# Designing a minibinder against a bacterial HPt domain

This site on a bacterial HPt domain-containing protein poses a mixed chemical problem. Its helices and a connecting loop present oily methionines and leucines among serines, histidines and amides, so a binder must cover nonpolar surface without stranding polar groups away from water.

Target: MTIGKNGLFIPGPLVLSKLRDHFRQTYMLNETQIETMLASSSQSLEHALSSAGEILKEPEDNERLVAFFHGLKGLLLNMGETEWATYIKAIENKLAAGGRIDYATVIGIIEGGLGEILSYNGGDGAKSGFSQNVSPEKSR

Starting design, a helical minibinder of 89 residues: MKEEKFEELEKRLKELFEEIEKYIESPESYYVFDLIILSLLLVSQALKNGKKFKELDKIKEKVKEFEERLKNSSKESKTLIEIIKKLKE

In silico complex, binder last:
């Protein structure tokens, strides 16, 4: 258990086997359905975290900040990561109280804690959750 | 499926559906797609076991409304399309 500079508890890392158990036990999914949810959760988290770079460029855009943190919290609750959702809620509360947030540090903490699900699609730990892939729409 | 497990499944579906209803009009909410996928998987399980939910028709209608959005998503659309097909039957 680690407490950051702003006094917020940093939850323990997500463990993929426990996430599988969450989907199996809470939602009674079979193994194929569990893999569907793992793939979807990984992809959704990657999309949400990859948008963080754009959000950090416009920290005054409250609507994007609210949507970003709300969506991230919802993803974490859906995965049974209540402590990570509580961490995000605490960030939202600090924003509502007029506090300043080091968003790059917050995103890095979240990426570090969610590494196992973020690397699920590639089976590789090299992905950071940021993607700069050019659209496959046109390549020549 | 045991009676008590089915009651828990129905409770989870109701909670998911209420969350989807609350945020389905938010175009930038990433988690709505995951909520819908999870809800579709749970409905599929319930139908295969011959179980009824009080709000099953409402759930089917919301799935239809979201179908176009799901098909245009860059996510694993093949899996979603298969689930949607089973729910329409």
């Amino acid at each position: 258990m680690t407490i950051g500079k702003n006094g917020l508890f940093i939850p323990g890392p997500l463990v993929l086997s426990k996430l599988r158990d969450h989907f199996r036990q809470t939602y009674m999914l079979n193994e194929t359905q569990i893999e569907t949810m793992l793939a979807s959760s990984s992809q959704s988290l990657e999309h949400a975290l990859s948008s963080a770079g754009e959000i950090l460029k416009e920290p005054e855009d409250n609507e994007r900040l609210v949507a970003f943190f709300h969506g991230l919290k919802g993803l974490l609750l859906n995965m049974g990561e209540t402590e990570w959702a509580t961490y995000i809620k605490a960030i939202e509360n600090k924003l509502a109280a007029g506090g300043r947030i080091d968003y790059a540090t917050v995103i890095g903490i979240i990426e570090g804690g969610l590494g196992e699900i973020l690397s699920y699609n590639g089976g590789d730990g090299a992905k950071s959750g940021f993607s700069q892939n050019v659209s496959p729409e046109k390549s020549r | 499926m045991k009676e008590e497990k089915f009651e828990e499944l129905e409770k989870r579906l109701k909670e998911l559906f209420e969350e989807i209803e609350k945020y389905i009009e938010s175009p930038e909410s990433y988690y709505v797609f995951d909520l819908i996928i999870l809800s579709l998987l749970l409905v599929s399980q319930a139908l295969k076991n011959g179980k009824k939910f009080k709000e099953l028709d409402k759930i089917k209608e919301k799935v239809k409304e979201f179908e176009e959005r799901l098909k245009n998503s860059s996510k694993e659309s093949k899996t979603l399309i298969e689930i949607i097909k089973k729910l329409k039957e």

All structures and effects on binding described here are computed, and none has been tested experimentally. Replacements always refer to the binder, and each step starts from the best design so far.

Step 1. With L9M in place, the binder is predicted to match the starting design. Leu9, on binder helix 1, rests against target Met28, and methionine does the same. Either nonpolar side chain seems adequate, and Leu9 stays.

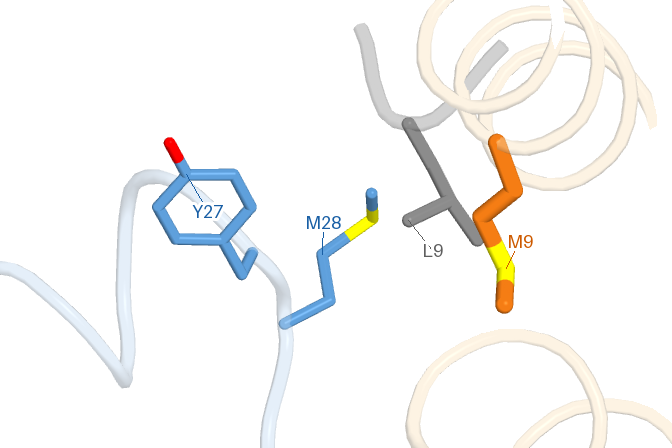
L9M beside target Tyr27 and Met28, with the old side chain gray, the new one orange and target residues blue. In every panel, a dashed line is a polar contact in that particular model; only those that persist from model to model count as bonds in the text.

Step 2. Y23S+D34V+L38F appears highly detrimental to modelled binding. Binder Tyr23 hydrogen-bonds to target His70, Asp34 to target Ser40 and Ser44, and Leu38 nestles against target Tyr27, Leu29 and Met37. Serine has less reach, valine's side chain cannot hydrogen-bond, and phenylalanine adds bulk. Any could be responsible, and the variant, which has no reliable placement, is dropped.

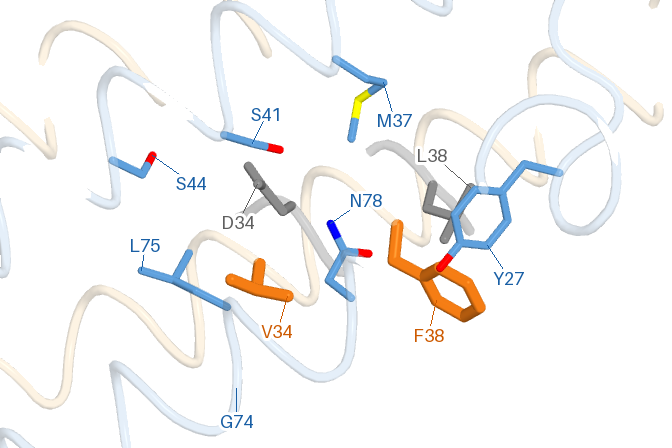
L38F and D34V with target Tyr27, Met37, Ser44 and Leu75.

Step 3. Under Q45W, predicted affinity for the target goes down. Gln45, on binder helix 2, hydrogen-bonds to target Gln33 and the backbone of target Met28. The new pose is uncertain, but a bulky indole probably cannot reproduce the amide's bonds. Gln45 stays.

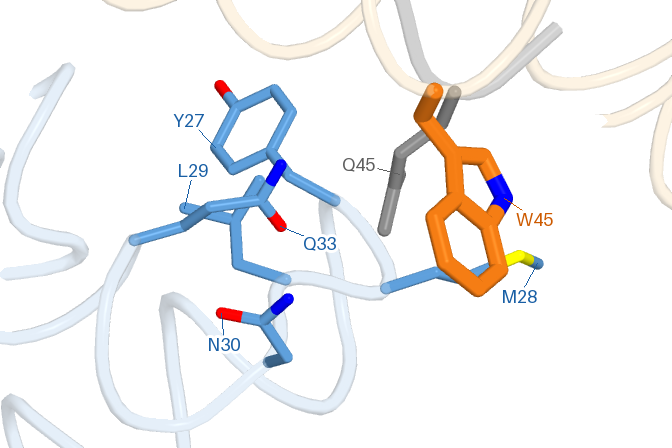
Q45W with target Met28, Asn30 and Gln33.

Step 4. Per the model, binding after L38Y moves sharply downward relative to the best design so far. No dependable pose emerges. Plausibly, the space beside target Tyr27 and Met37 suits a compact aliphatic group better than a large ring with a hydroxyl. Binder Leu38 stays.

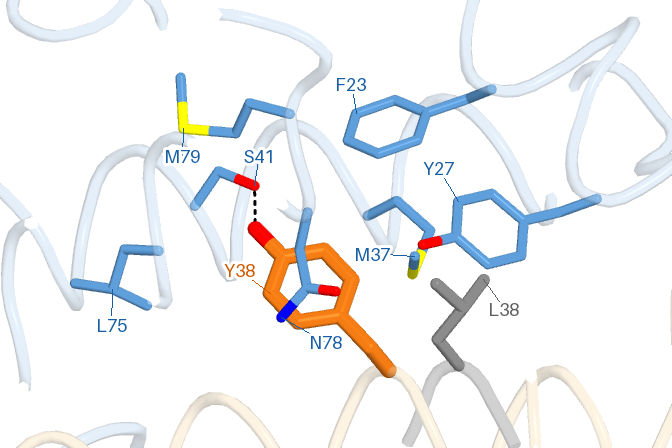
L38Y with target Phe23, Tyr27, Met37 and Asn78.

Step 5. With Y23H+L42G in place, the binder is predicted to fall far short of the best design so far. Histidine may miss Tyr23's bond to target His70, while glycine removes Leu42's packing against target Tyr27 and tends to loosen helices. The pose is unresolved, the effects are inseparable, and neither replacement is kept.

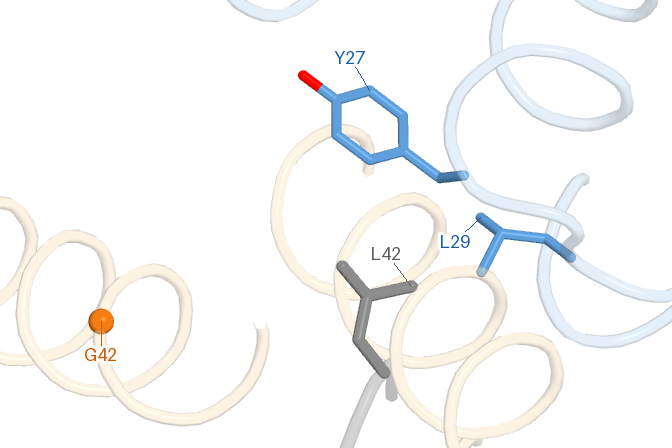
L42G, laid onto the earlier design's pose, with target Tyr27 and Leu29.

Step 6. L38E+L41G appears very damaging to computed binding and is discarded. Binder Leu41 lies against target Leu29, Gln33, Thr36 and Met37, adjoining the patch that Leu38 covers. With no trustworthy pose, we can only infer a cost from putting charge on oily surface, deleting a packing side chain, or both.

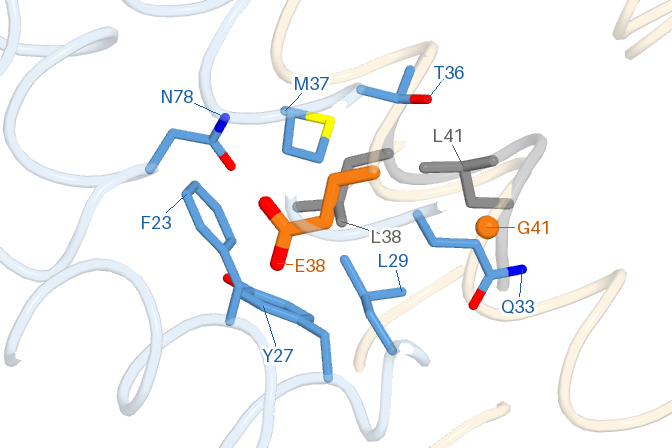
L38E+L41G, laid onto the earlier design's pose, with target Tyr27, Leu29 and Met37.

Step 7. Under E8G+Y31H+L38I, predicted affinity goes up, and all three are carried forward. Gly8 gives up contact with target Met28. His31 keeps tyrosine's packing against target Gly74 and Leu75, leaves Gly71, and gains a backbone-mediated hydrogen bond with target Asn78. Ile38 retains target Tyr27 and Met37 while trading Leu29 for Asn78. Isoleucine fits the inferred preference for compact aliphatic groups here, but no single replacement can take the credit.

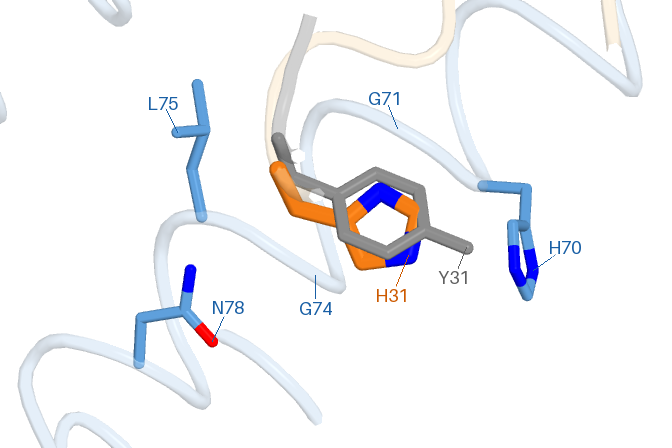
Y31H with target Gly71, Gly74, Leu75 and Asn78.

Step 8. Per the model, binding after Y30D moves steeply downward. In the best design so far, Tyr30 on helix 2 covers target His47, Ala48 and Leu75. Short, charged aspartate probably cannot replace that broad ring, though the variant cannot be placed with confidence. Tyr30 stays.

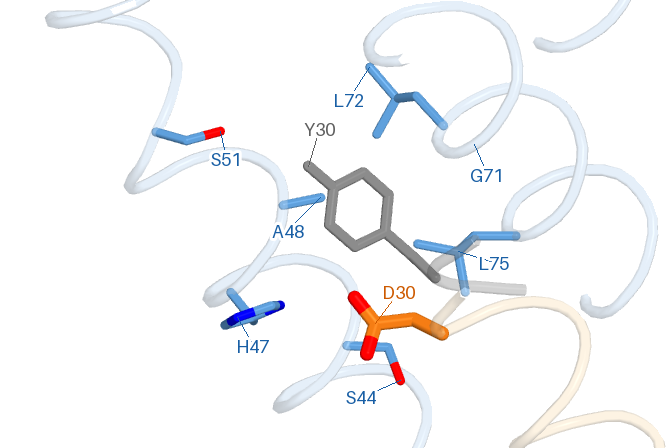
Y30D with target Ser44, His47, Ala48 and Leu75.

Step 9. With F33N+L35R in place, the binder is expected to underperform by a wide margin, and both are dropped. Binder Phe33 only grazes target Ser44, while Leu35 leans on target Asn78. Making both polar might disturb the interface or the binder's own packing, but no reliable pose settles which.

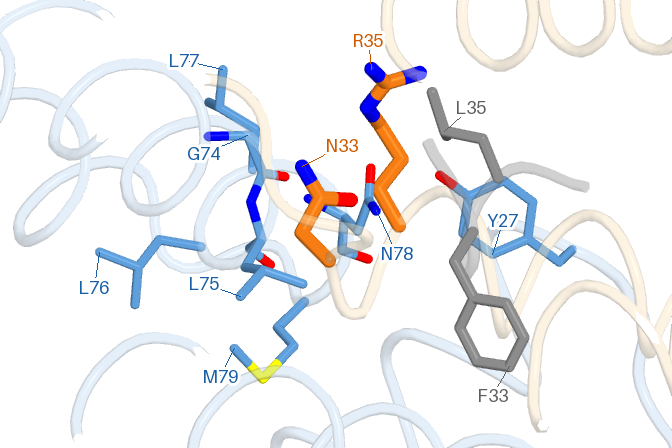
F33N+L35R, laid onto the earlier design's pose, with target Tyr27, Leu75 and Asn78.

Step 10. E28D+E76L appears strongly detrimental to predicted binding and is rejected. Both sit in binder loops. Asp28 keeps the salt bridge to target Arg64 but, being a methylene shorter, loses glutamate's packing against target Ala67 and Phe68. Leu76 loses a faint contact with target His47, and binder Leu35 parts from target Asn78. Conserving a charge need not conserve packing, although either replacement could cause the decline.

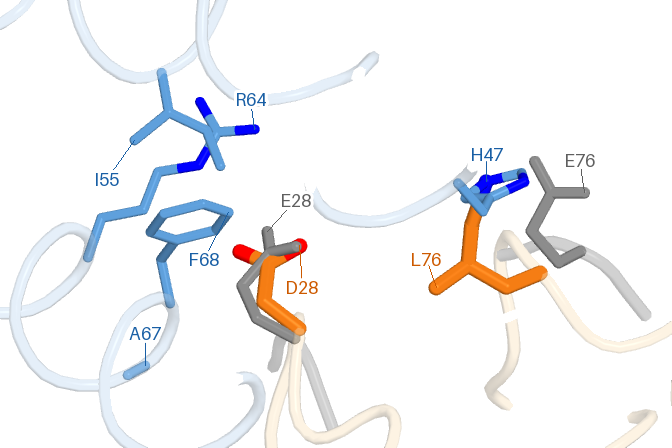
E28D+E76L with target His47, Arg64, Ala67 and Phe68.

Step 11. Under S26T+L42M, computed affinity rises, and both are kept. Thr26, in a binder loop, now brushes target Ala67, and Met42 takes over leucine's contact with target Tyr27. Binder Leu41 gains target Thr36, while Gln45 switches its hydrogen bond from the target's Met28 backbone to Asn30. These small adjustments may improve the fit, but their contributions cannot be separated.

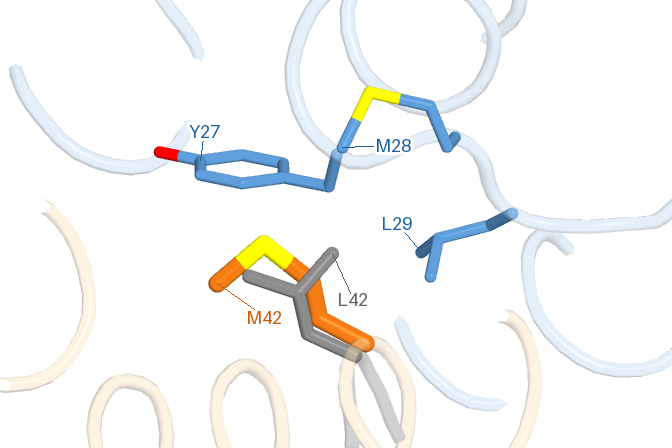
L42M with target Tyr27, Met28 and Leu29.

Step 12. Per the model, binding after E76A moves upward, and alanine is carried forward. Glu76 only skims target His47, and Ala76 makes no lasting contact. Nearby, binder Ser77 now packs against and hydrogen-bonds to that histidine, and Thr79 moves from target Ser40 to Gln43, although Gln45 loses its bond to target Asn30. The benefit looks indirect: a small residue may let the loop settle in a way that glutamate or leucine does not.

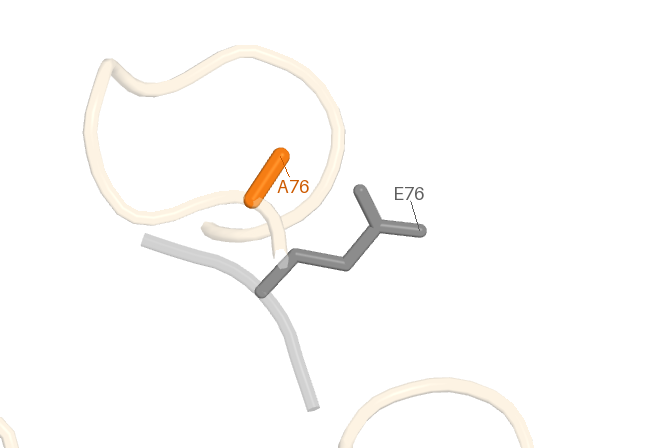
E76A, with no target residue close enough to draw.

Step 13. With I37L in place, the binder is predicted to trail the best design so far badly. Both isomers touch target Met37, so the local contact does not explain this. Farther away, binder Glu19 loses a hydrogen bond to target His70 and Glu28 loses packing against target Ile55 and Arg64, while Tyr30 gains target Phe68, Gly71 and Leu75. Different branching may change how helix 2 sits. Ile37 stays.

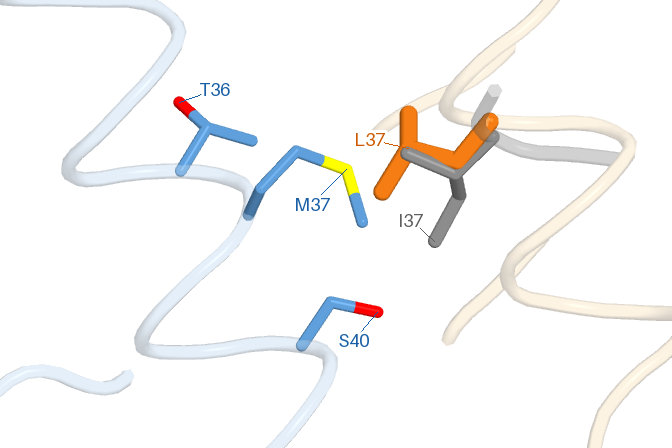
I37L with target Thr36, Met37 and Ser40.

Step 14. Q45R appears severely detrimental to modelled binding and is dropped. By now Gln45 makes only glancing contacts, whereas arginine bonds to the target's Met28 backbone and lies along Met28, Leu29, Asn30 and Gln33. Despite further gains at target Tyr27 and Asn78, binder Glu19 loses its bond to target His70, Glu28 its packing against target Arg64, and His31 its contact with target Gly71. Gains at one end may come at the other's expense.

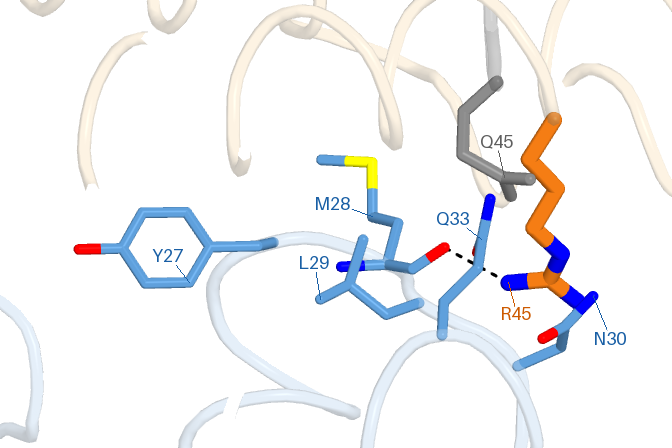
Q45R with target Met28, Leu29, Asn30 and Gln33.

Step 15. Under P27A+E28S+Q45R, expected affinity goes far down, and none is kept. Binder position 27 makes no steady contact either way. Ser28 forfeits the salt bridge to target Arg64 and the surrounding packing. Arg45 again bonds to the target's Met28 backbone, but the pose shifts and binder Glu19 again loses target His70. Both Ser28 and Arg45 plausibly contribute.

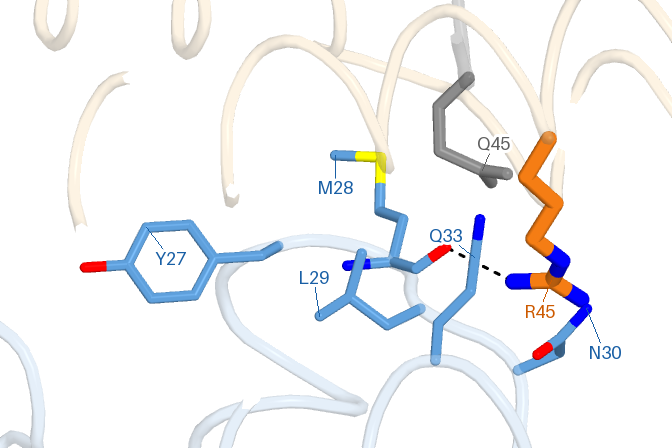
Q45R with target Tyr27, Met28, Leu29 and Asn30.

Step 16. Per the model, binding after Y30D+I37L+V63I moves far downward, and the set is rejected. The binder adopts a different pose, with Asp30 losing target Ser44, His47 and Ala48, and Leu37 losing target Met37. Position 63, on binder helix 3, has no steady contact before or after. The first two replacements each hurt alone, so this says little about V63I.

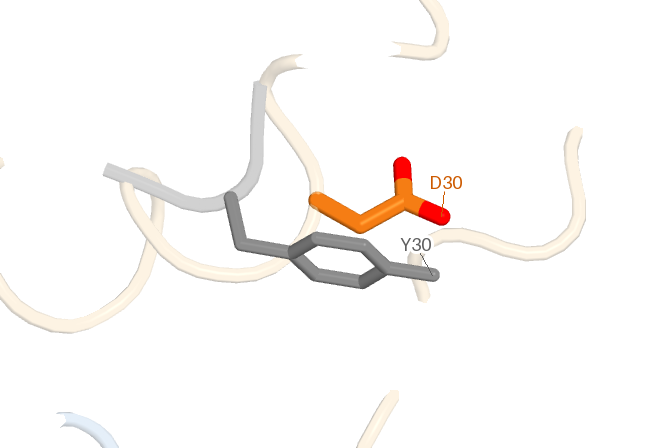
Y30D, with the old binder laid onto the new pose and no target residue close enough to draw.

The best design overall comes from step 12 and carries E8G+S26T+Y31H+L38I+L42M+E76A. It is predicted to bind far better than the start, through a confidently modelled interface.

Final design: MKEEKFEGLEKRLKELFEEIEKYIETPESYHVFDLIIISLLMVSQALKNGKKFKELDKIKEKVKEFEERLKNSSKASKTLIEIIKKLKE

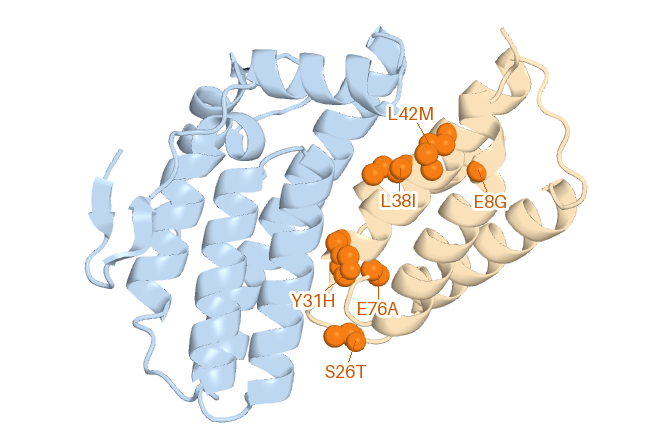
The final complex, with the target pale blue, the binder pale orange and side chains that differ from the start as orange spheres.

The predictions favor an interface built around binder helix 2. Aliphatic Ile37, Ile38 and Leu41 surround target Met37, Tyr30 lays a ring against target His47 and Ala48, and His31 covers target Gly71, Gly74 and Leu75. Binder Asp34 supplies hydrogen bonds to target Ser40 and Ser44, though, like Leu41 and His31, it is never tested alone.

Around that core, the models favor binder Glu19 and Tyr23 at target His70, a glutamate at binder position 28 that both pairs with target Arg64 and packs, and a small residue at 76, beside the contact between binder Ser77 and target His47. They disfavor large rings and probably charge at binder position 38, aspartate at 30, leucine at 37, and tryptophan or arginine at 45. Combined replacements also caution against shortening Glu28, making 33 and 35 polar, or putting glycine at 41 or 42.